The target was an acyl carrier protein from Phyllobacteriaceae.

Target sequence: MDPDTARQQIRDKITALAESLGNKADGLGDDDFIPQLDILDSAATMELIMWLEQTYGISIPDDDLTIENFGTINLIAGYVTKNG

Starting nanobody, numbered sequentially along the chain: QVQLQESGGGLVQAGGSLRLSCAASGSNTSNYLWTWYRQAPGKQREWVATMYPGGRTEYASSVEGRFTLSRDNAKNTVYLQMNSLKPEDTAVYYCNLLDLLDDYWGQGTQVTVSS

The predicted pose of the binder on its target:
Amino acid sequence: MDPDTARQQIRDKITALAESLGNKADGLGDDDFIPQLDILDSAATMELIMWLEQTYGISIPDDDLTIENFGTINLIAGYVTKNG
Amino acid sequence: QVQLQESGGGLVQAGGSLRLSCAASGSNTSNYLWTWYRQAPGKQREWVATMYPGGRTEYASSVEGRFTLSRDNAKNTVYLQMNSLKPEDTAVYYCNLLDLLDDYWGQGTQVTVSS
């Protein structure tokens, strides 16, 4: 999959999850650390992880659930295009 | 599974310096976000500085140029060097570690800057 397409899909999903919690994702940059912005809770973050597995046909080991792998849109896109 | 201990706070005159420490116990946390916050009585908690994975640092405009983050990986400890302290810096300083799913806080250390 094209990384630009993955980034847009991931941005759209994060925005939807944040909005369902009453938060805004306005101005979310591709390198902003999402946990620092406090726009998703743990449940929404796990929903994002499950959505990534389904959307990109990958299985994410628990040990990979780190801010270094999934903390930004760019990191997530890199993960799913390398492993998908 | 990660516990944080802040230290290094105290009473200091304006213009003075303090070095805060945040020591993490448990797992290796070198790839986490390390953030200092502060909270003065009756005020909202204010972001002070963050060390990102890879070691890049970022500071609030109110402290930039006066405060410096550093890290000792062998001790799993991040330091906040605070120079040119002002009475406005008086607050409880909290260390925070963020992982993807976990948010760890210390108990805080008091910094009091007298005029």

All structures and binding effects described here were predicted by a model, and none was measured experimentally.

## Candidate 1

Provided L98F was present, the binder's predicted hold on the target loosened greatly. In the starting design, which served as the first reference, L98 in CDR3 rested against target P35 and Q36. With phenylalanine there, the binder could not be placed reliably, suggesting that the ring was too bulky for the site. The substitution was discarded.

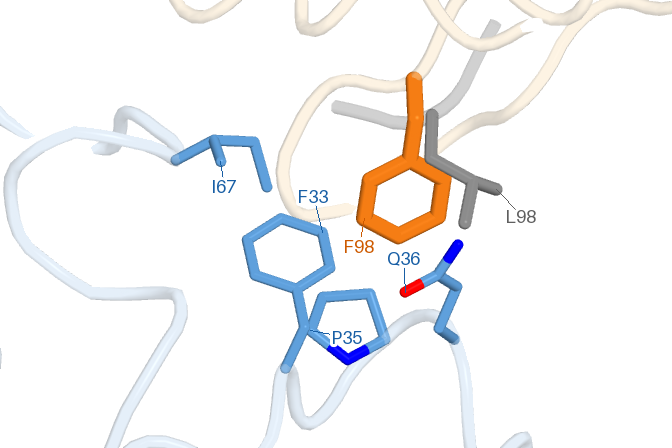
Binder substitution L98F is shown with the old side chain in gray, the new one in orange, and target F33, P35, Q36 and I67 in blue. Dashes in these pictures mark polar contacts in a single prediction; the text follows the consensus of the predictions, so the two can differ.

## Candidate 2

Following L100S and L101F in CDR3, the binder was predicted to bind much more weakly. L100 had lain against target T45, L65, T66 and F70, and binder L101 against target T45 and M46. The candidate had no well-defined binding mode. A small, polar serine probably covered this largely nonpolar patch poorly, although the two effects could not be separated here. The reference was unchanged.

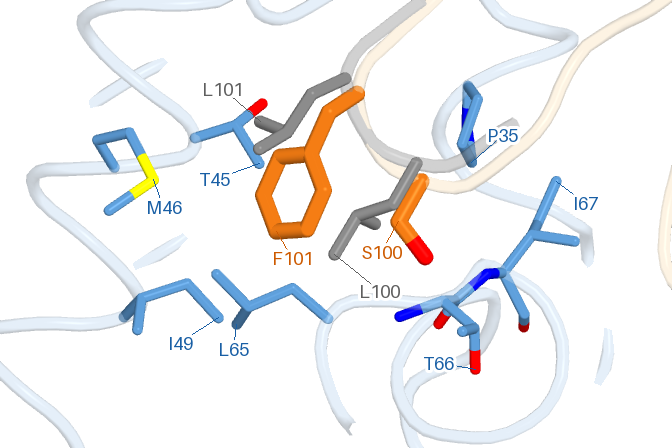
L100S and L101F are laid onto the earlier design's pose, beside target residues including T45, M46, L65 and T66.

## Candidate 3

Per the model, P53T probably did little to alter affinity for the target. The CDR2 proline had leaned on target F33, whereas threonine only grazed target F33 and I67. Binder Y52 also lost its packing against target Q36, and binder D99 its hydrogen bond to the backbone of target I67. The contacts did not explain why these losses cost so little. Proline was retained.

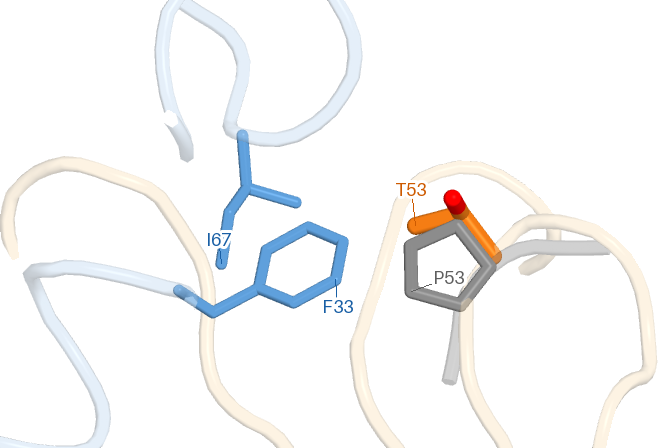
P53T is shown with target F33 and I67.

## Candidate 4

With T35I, Y52S and L101F present, the binder's modelled hold on the target tightened. In CDR1, I35 settled against target Q36, which threonine had scarcely reached. In CDR2, S52 stayed against target F33 but gave up the tyrosine's packing and hydrogen bond with target Q36. Binder F101 kept the leucine's contacts with target T45 and M46, added S42 and L65, and hydrogen-bonded to S42 through its own backbone.

Elsewhere, binder N31 and P53 gained contact with target T66 and I67, respectively, and the backbone of binder G54 bonded to target E68. Binder D99 lost its bond to target I67, and binder L100 its contact with target T45. Broader nonpolar coverage by the F101 ring plausibly helped, but no substitution could be credited alone. All three passed into the new reference.

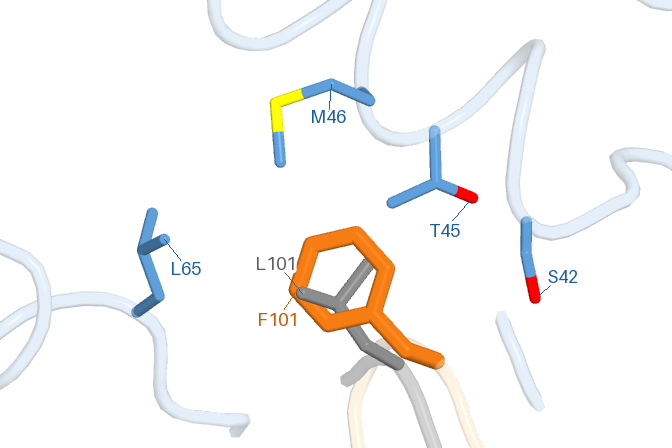
L101F is shown with target S42, T45, M46 and L65.

## Candidate 5

Following L33D, R56K and F101G, predicted binding was far weaker. L33 in CDR1 had sat against target F33 and I67, while R56 in CDR2 lay on target F33 and hydrogen-bonded to the backbone of target D31. No dependable complex emerged. Placing a charge against nonpolar side chains and removing the F101 ring were both likely penalties, and none of the substitutions was kept.

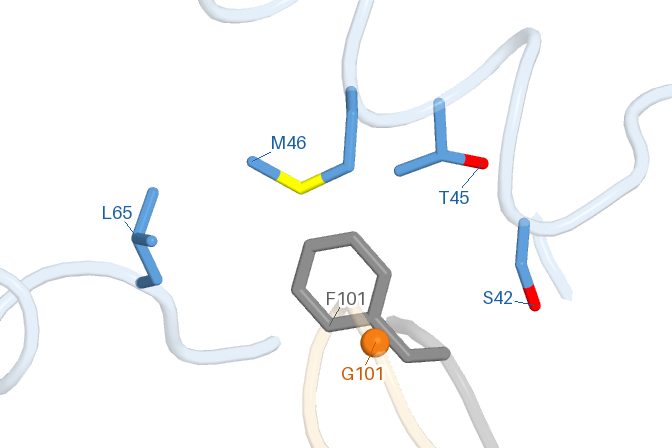
F101G is shown beside target S42, T45, M46 and L65.

## Candidate 6

According to the model, I35D with F101E probably lowered affinity sharply. Binder I35 had met target Q36, and binder F101 had covered target S42, T45, M46 and L65. The new contacts could not be assigned with confidence. Burying carboxylates is costly without positive partners, and these target residues offered none, which may explain the loss. The reference stood.

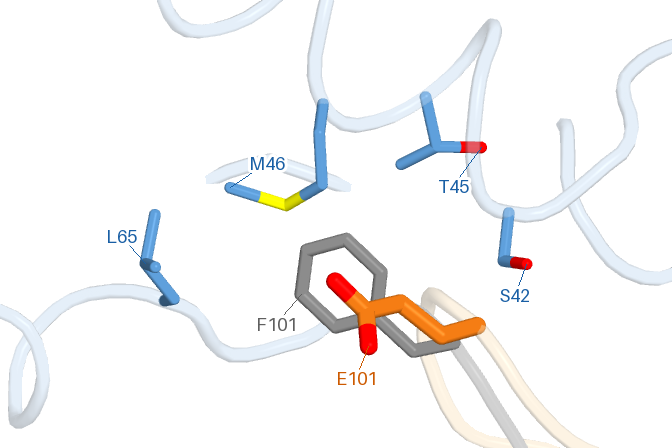
F101E appears with target S42, T45, M46 and L65.

## Candidate 7

Provided N31H and D99G were present, the binder's grip was predicted to tighten. N31 in CDR1 had touched only target T66. Histidine kept that contact and also reached target E68, packing against it and forming a hydrogen bond, while the bond from binder G54 to E68 disappeared. In CDR3, position 99 merely brushed target P35 and I67 before and after. The histidine offered the more visible explanation, but removing a negative charge near an acidic target might also have helped. This candidate became the reference.

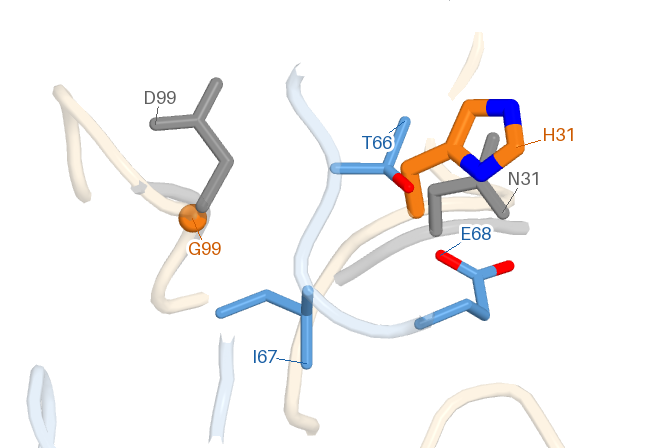
N31H and D99G are shown with target T66, I67 and E68.

## Candidate 8

After S52L and L100F, the binder was expected to bind more weakly. L52 met target F33, as serine had. Binder F100 kept target L65, T66 and F70 and added T45 and I49, but left I67, which binder L98 picked up. Binder T50 lost its hydrogen bond to target Q36, and binder P53 and F101 lost their packing with target I67 and S42, respectively. The larger side chains may have shifted the interface, gaining local contact at the expense of the overall fit. Neither was kept.

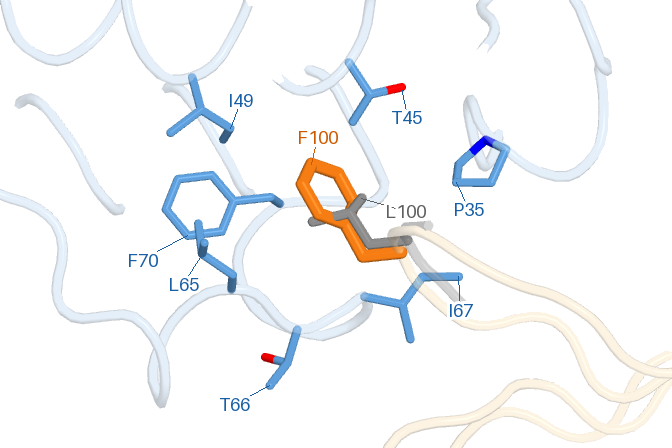
L100F is shown among target residues including T45, I49, L65, T66, I67 and F70.

## Candidate 9

Per the model, L33P, R56P and L100F together probably lowered affinity severely. Binder L33 and R56 had both contacted target F33, and binder L100 had occupied the patch around target L65 and F70. The candidate's position on the target was uncertain. Proline restricts the backbone and lacks an amide hydrogen, so CDR1 and CDR2 may have been distorted as well as deprived of contacts. All three were discarded.

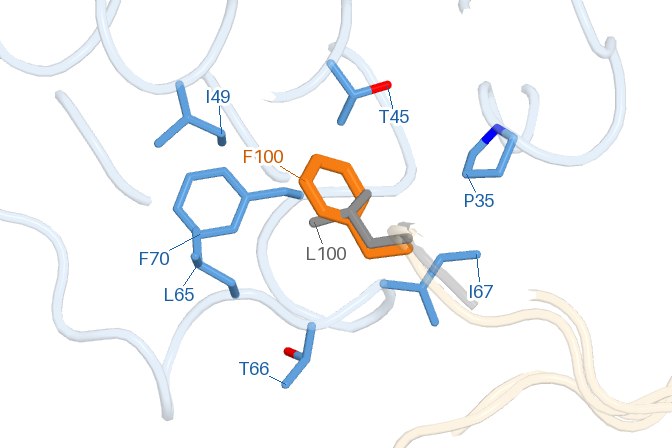
L100F appears with target P35, T45, I49, L65, T66, I67 and F70.

## Candidate 10

With S30K present, the binder's predicted hold stayed about the same. Serine and lysine at this CDR1 position both only skimmed target E68, so the added positive charge apparently found no useful salt bridge. The reference kept S30.

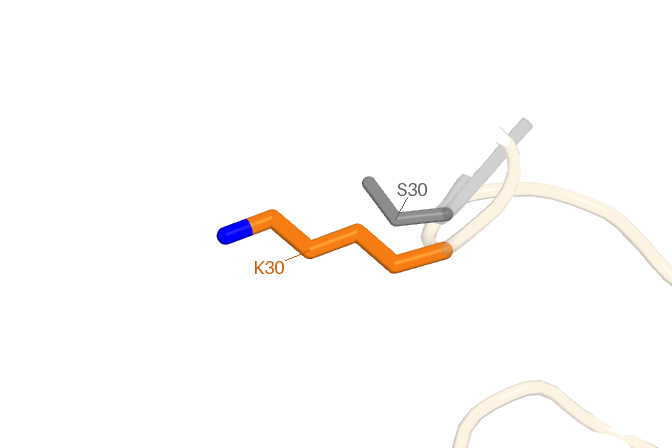
S30K is shown with no target residue near enough to be drawn.

## Candidate 11

Following T50V, S52G and L98E, computed binding was much weaker. In CDR2, V50 packed against target F33 and Q36 but lacked the hydroxyl for threonine's hydrogen bond to Q36, and binder G52 hardly reached target F33. Binder E98 kept target P35 but lost Q36, which binder W47 now touched. The missing bond, the thinner packing and a charge beside a nonpolar proline could each have contributed. The reference was unchanged.

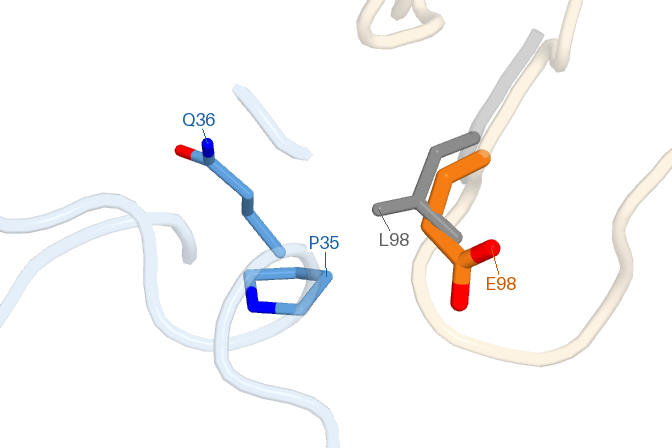
L98E is shown with target P35 and Q36.

## Candidate 12

In the model, R56K with L98F probably reduced affinity greatly. Lysine made no lasting contact, where arginine had engaged target D31 and F33. Binder F98 still met target P35 and Q36, yet binder T50 lost its bond to Q36, and binder S52 and F101 lost their packing with target F33 and S42, respectively. This agreed with the crowding inferred for L98F alone, leaving the lysine's share uncertain. Both were discarded.

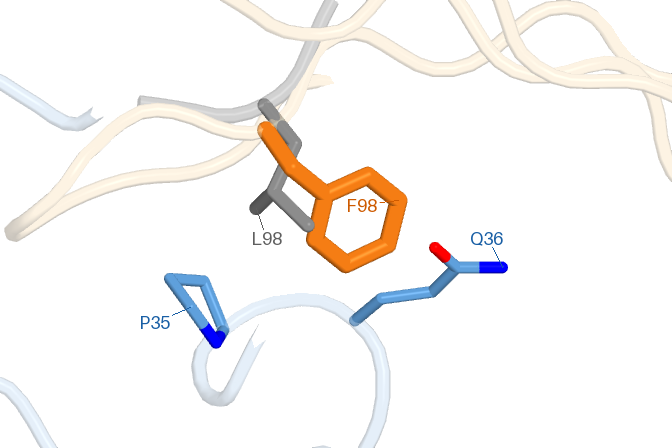
L98F appears beside target P35 and Q36.

## Candidate 13

Provided S30I was present, the modelled hold on the target remained roughly as before. Serine had only just reached target E68, and isoleucine had no consistent partner. Together with S30K, this suggested that binder position 30 lay outside the working interface. Serine again stayed.

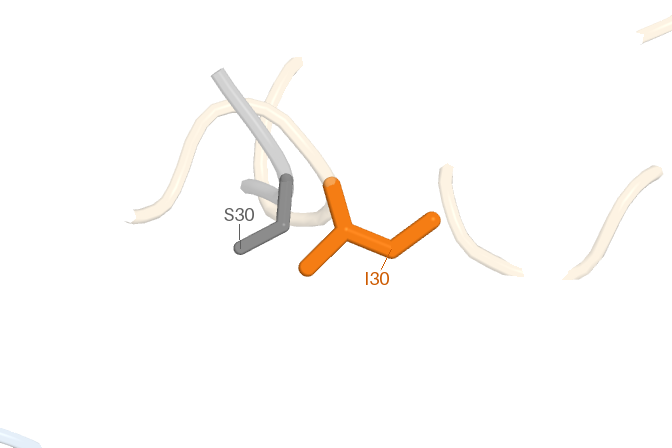
S30I is shown without target residues, none being close enough to draw.

## Candidate 14

Following L98V, the binder was predicted to bind the target more strongly. Leucine had contacted target P35 and Q36, whereas valine contacted only P35, so added contact at this position did not explain the gain. Given the result with phenylalanine, a compact nonpolar side chain probably fitted a tight space more easily. This candidate became the reference.

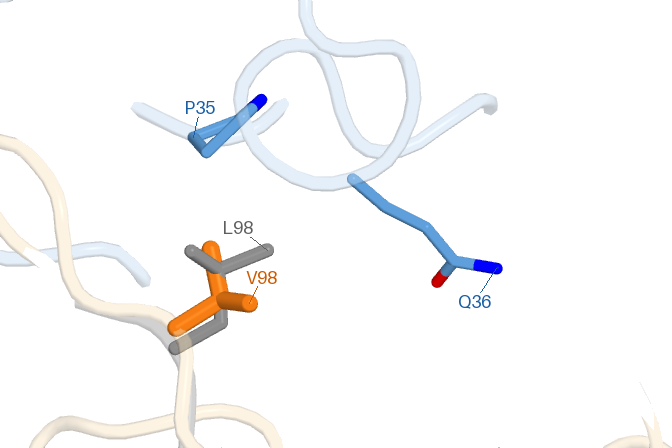
L98V is shown with target P35 and Q36.

## Candidate 15

Per the model, H31S probably lowered affinity for the target. Serine kept the contact with target T66 but lost both the packing and the hydrogen bond with E68. Binder F101 gained a backbone bond to target S42, while binder L100 lost contact with target T45. This single substitution supported a role for the histidine itself, most likely through its reach to target E68. H31 was retained.

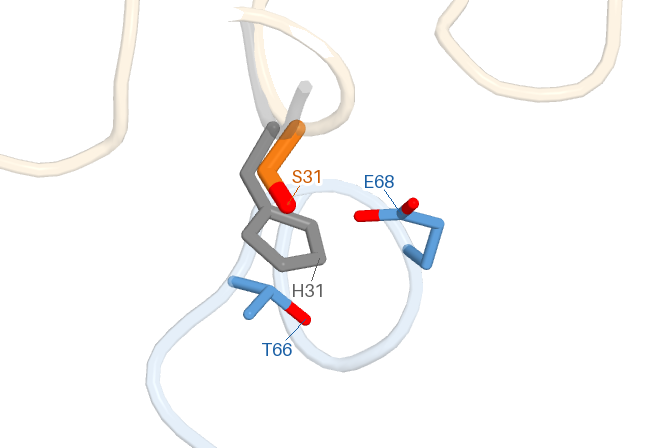
H31S is shown with target T66 and E68.

## Candidate 16

With H31Y, T50I and F101Y present, the binder's predicted hold loosened greatly. H31 and T50 had hydrogen-bonded to target E68 and Q36, respectively, and binder F101 had covered the surface around target M46 and L65. No trustworthy arrangement was found for the candidate. Isoleucine could not supply threonine's bond, and the tyrosines added bulk that may have fitted poorly, but the cause was not isolated. None was carried forward.

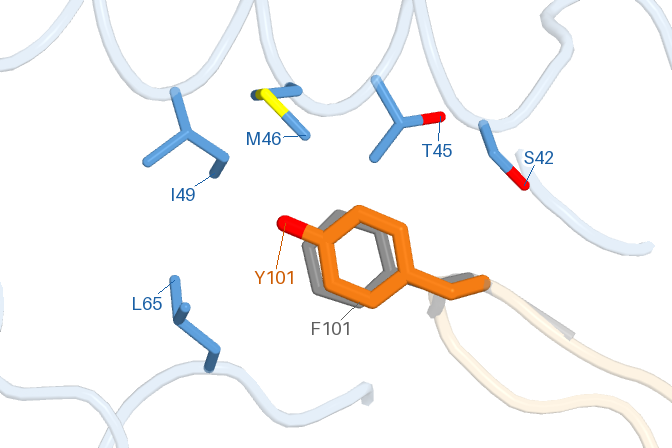
F101Y is shown with target S42, T45, M46, I49 and L65.

## The final design

Candidate 14 was the best overall. It carried N31H, T35I, Y52S, L98V, D99G and L101F, had a confidently modelled interface, and was predicted to bind far more strongly than the starting nanobody.

Final sequence: QVQLQESGGGLVQAGGSLRLSCAASGSNTSHYLWIWYRQAPGKQREWVATMSPGGRTEYASSVEGRFTLSRDNAKNTVYLQMNSLKPEDTAVYYCNLVGLFDDYWGQGTQVTVSS

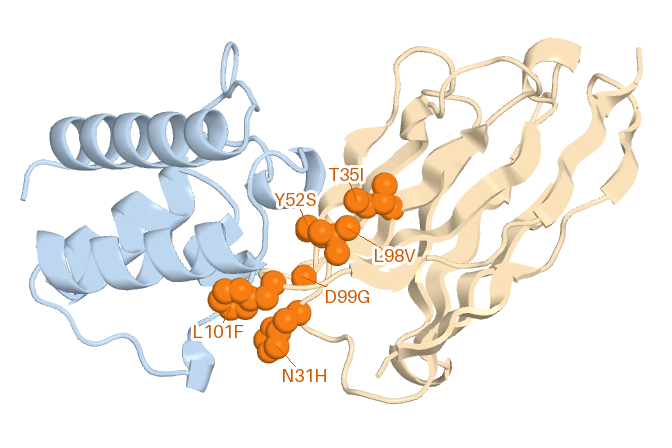
The final complex is shown with the target in pale blue, the binder in pale orange, and the side chains that differ from the start as orange spheres.

The predictions favored nonpolar CDR3 side chains sized to their sites: a compact valine at 98 against target P35, leucine at 100 against target T45, L65, T66 and F70, and phenylalanine at 101 over target S42, T45, M46 and L65. Of the retained substitutions, only L98V was tested alone.

In the other loops, binder L33, S52, P53 and R56 together covered target F33 and I67, and binder I35 met target Q36. The favored design also had polar side chains able to reach hydrogen-bonding partners, with binder H31 bonding to target E68 and binder T50 to target Q36. Binder position 30 tolerated lysine or isoleucine, and 53 tolerated threonine, without clear benefit.

The predictions argued most directly against phenylalanine at binder position 98 and serine at 31. With less certainty, because these changes came in combinations, they also disfavored acidic residues at 33, 35, 98 and 101, proline at 33 and 56, serine or phenylalanine at 100, and loss of the T50 hydroxyl, the arginine at 56 or the ring at 101.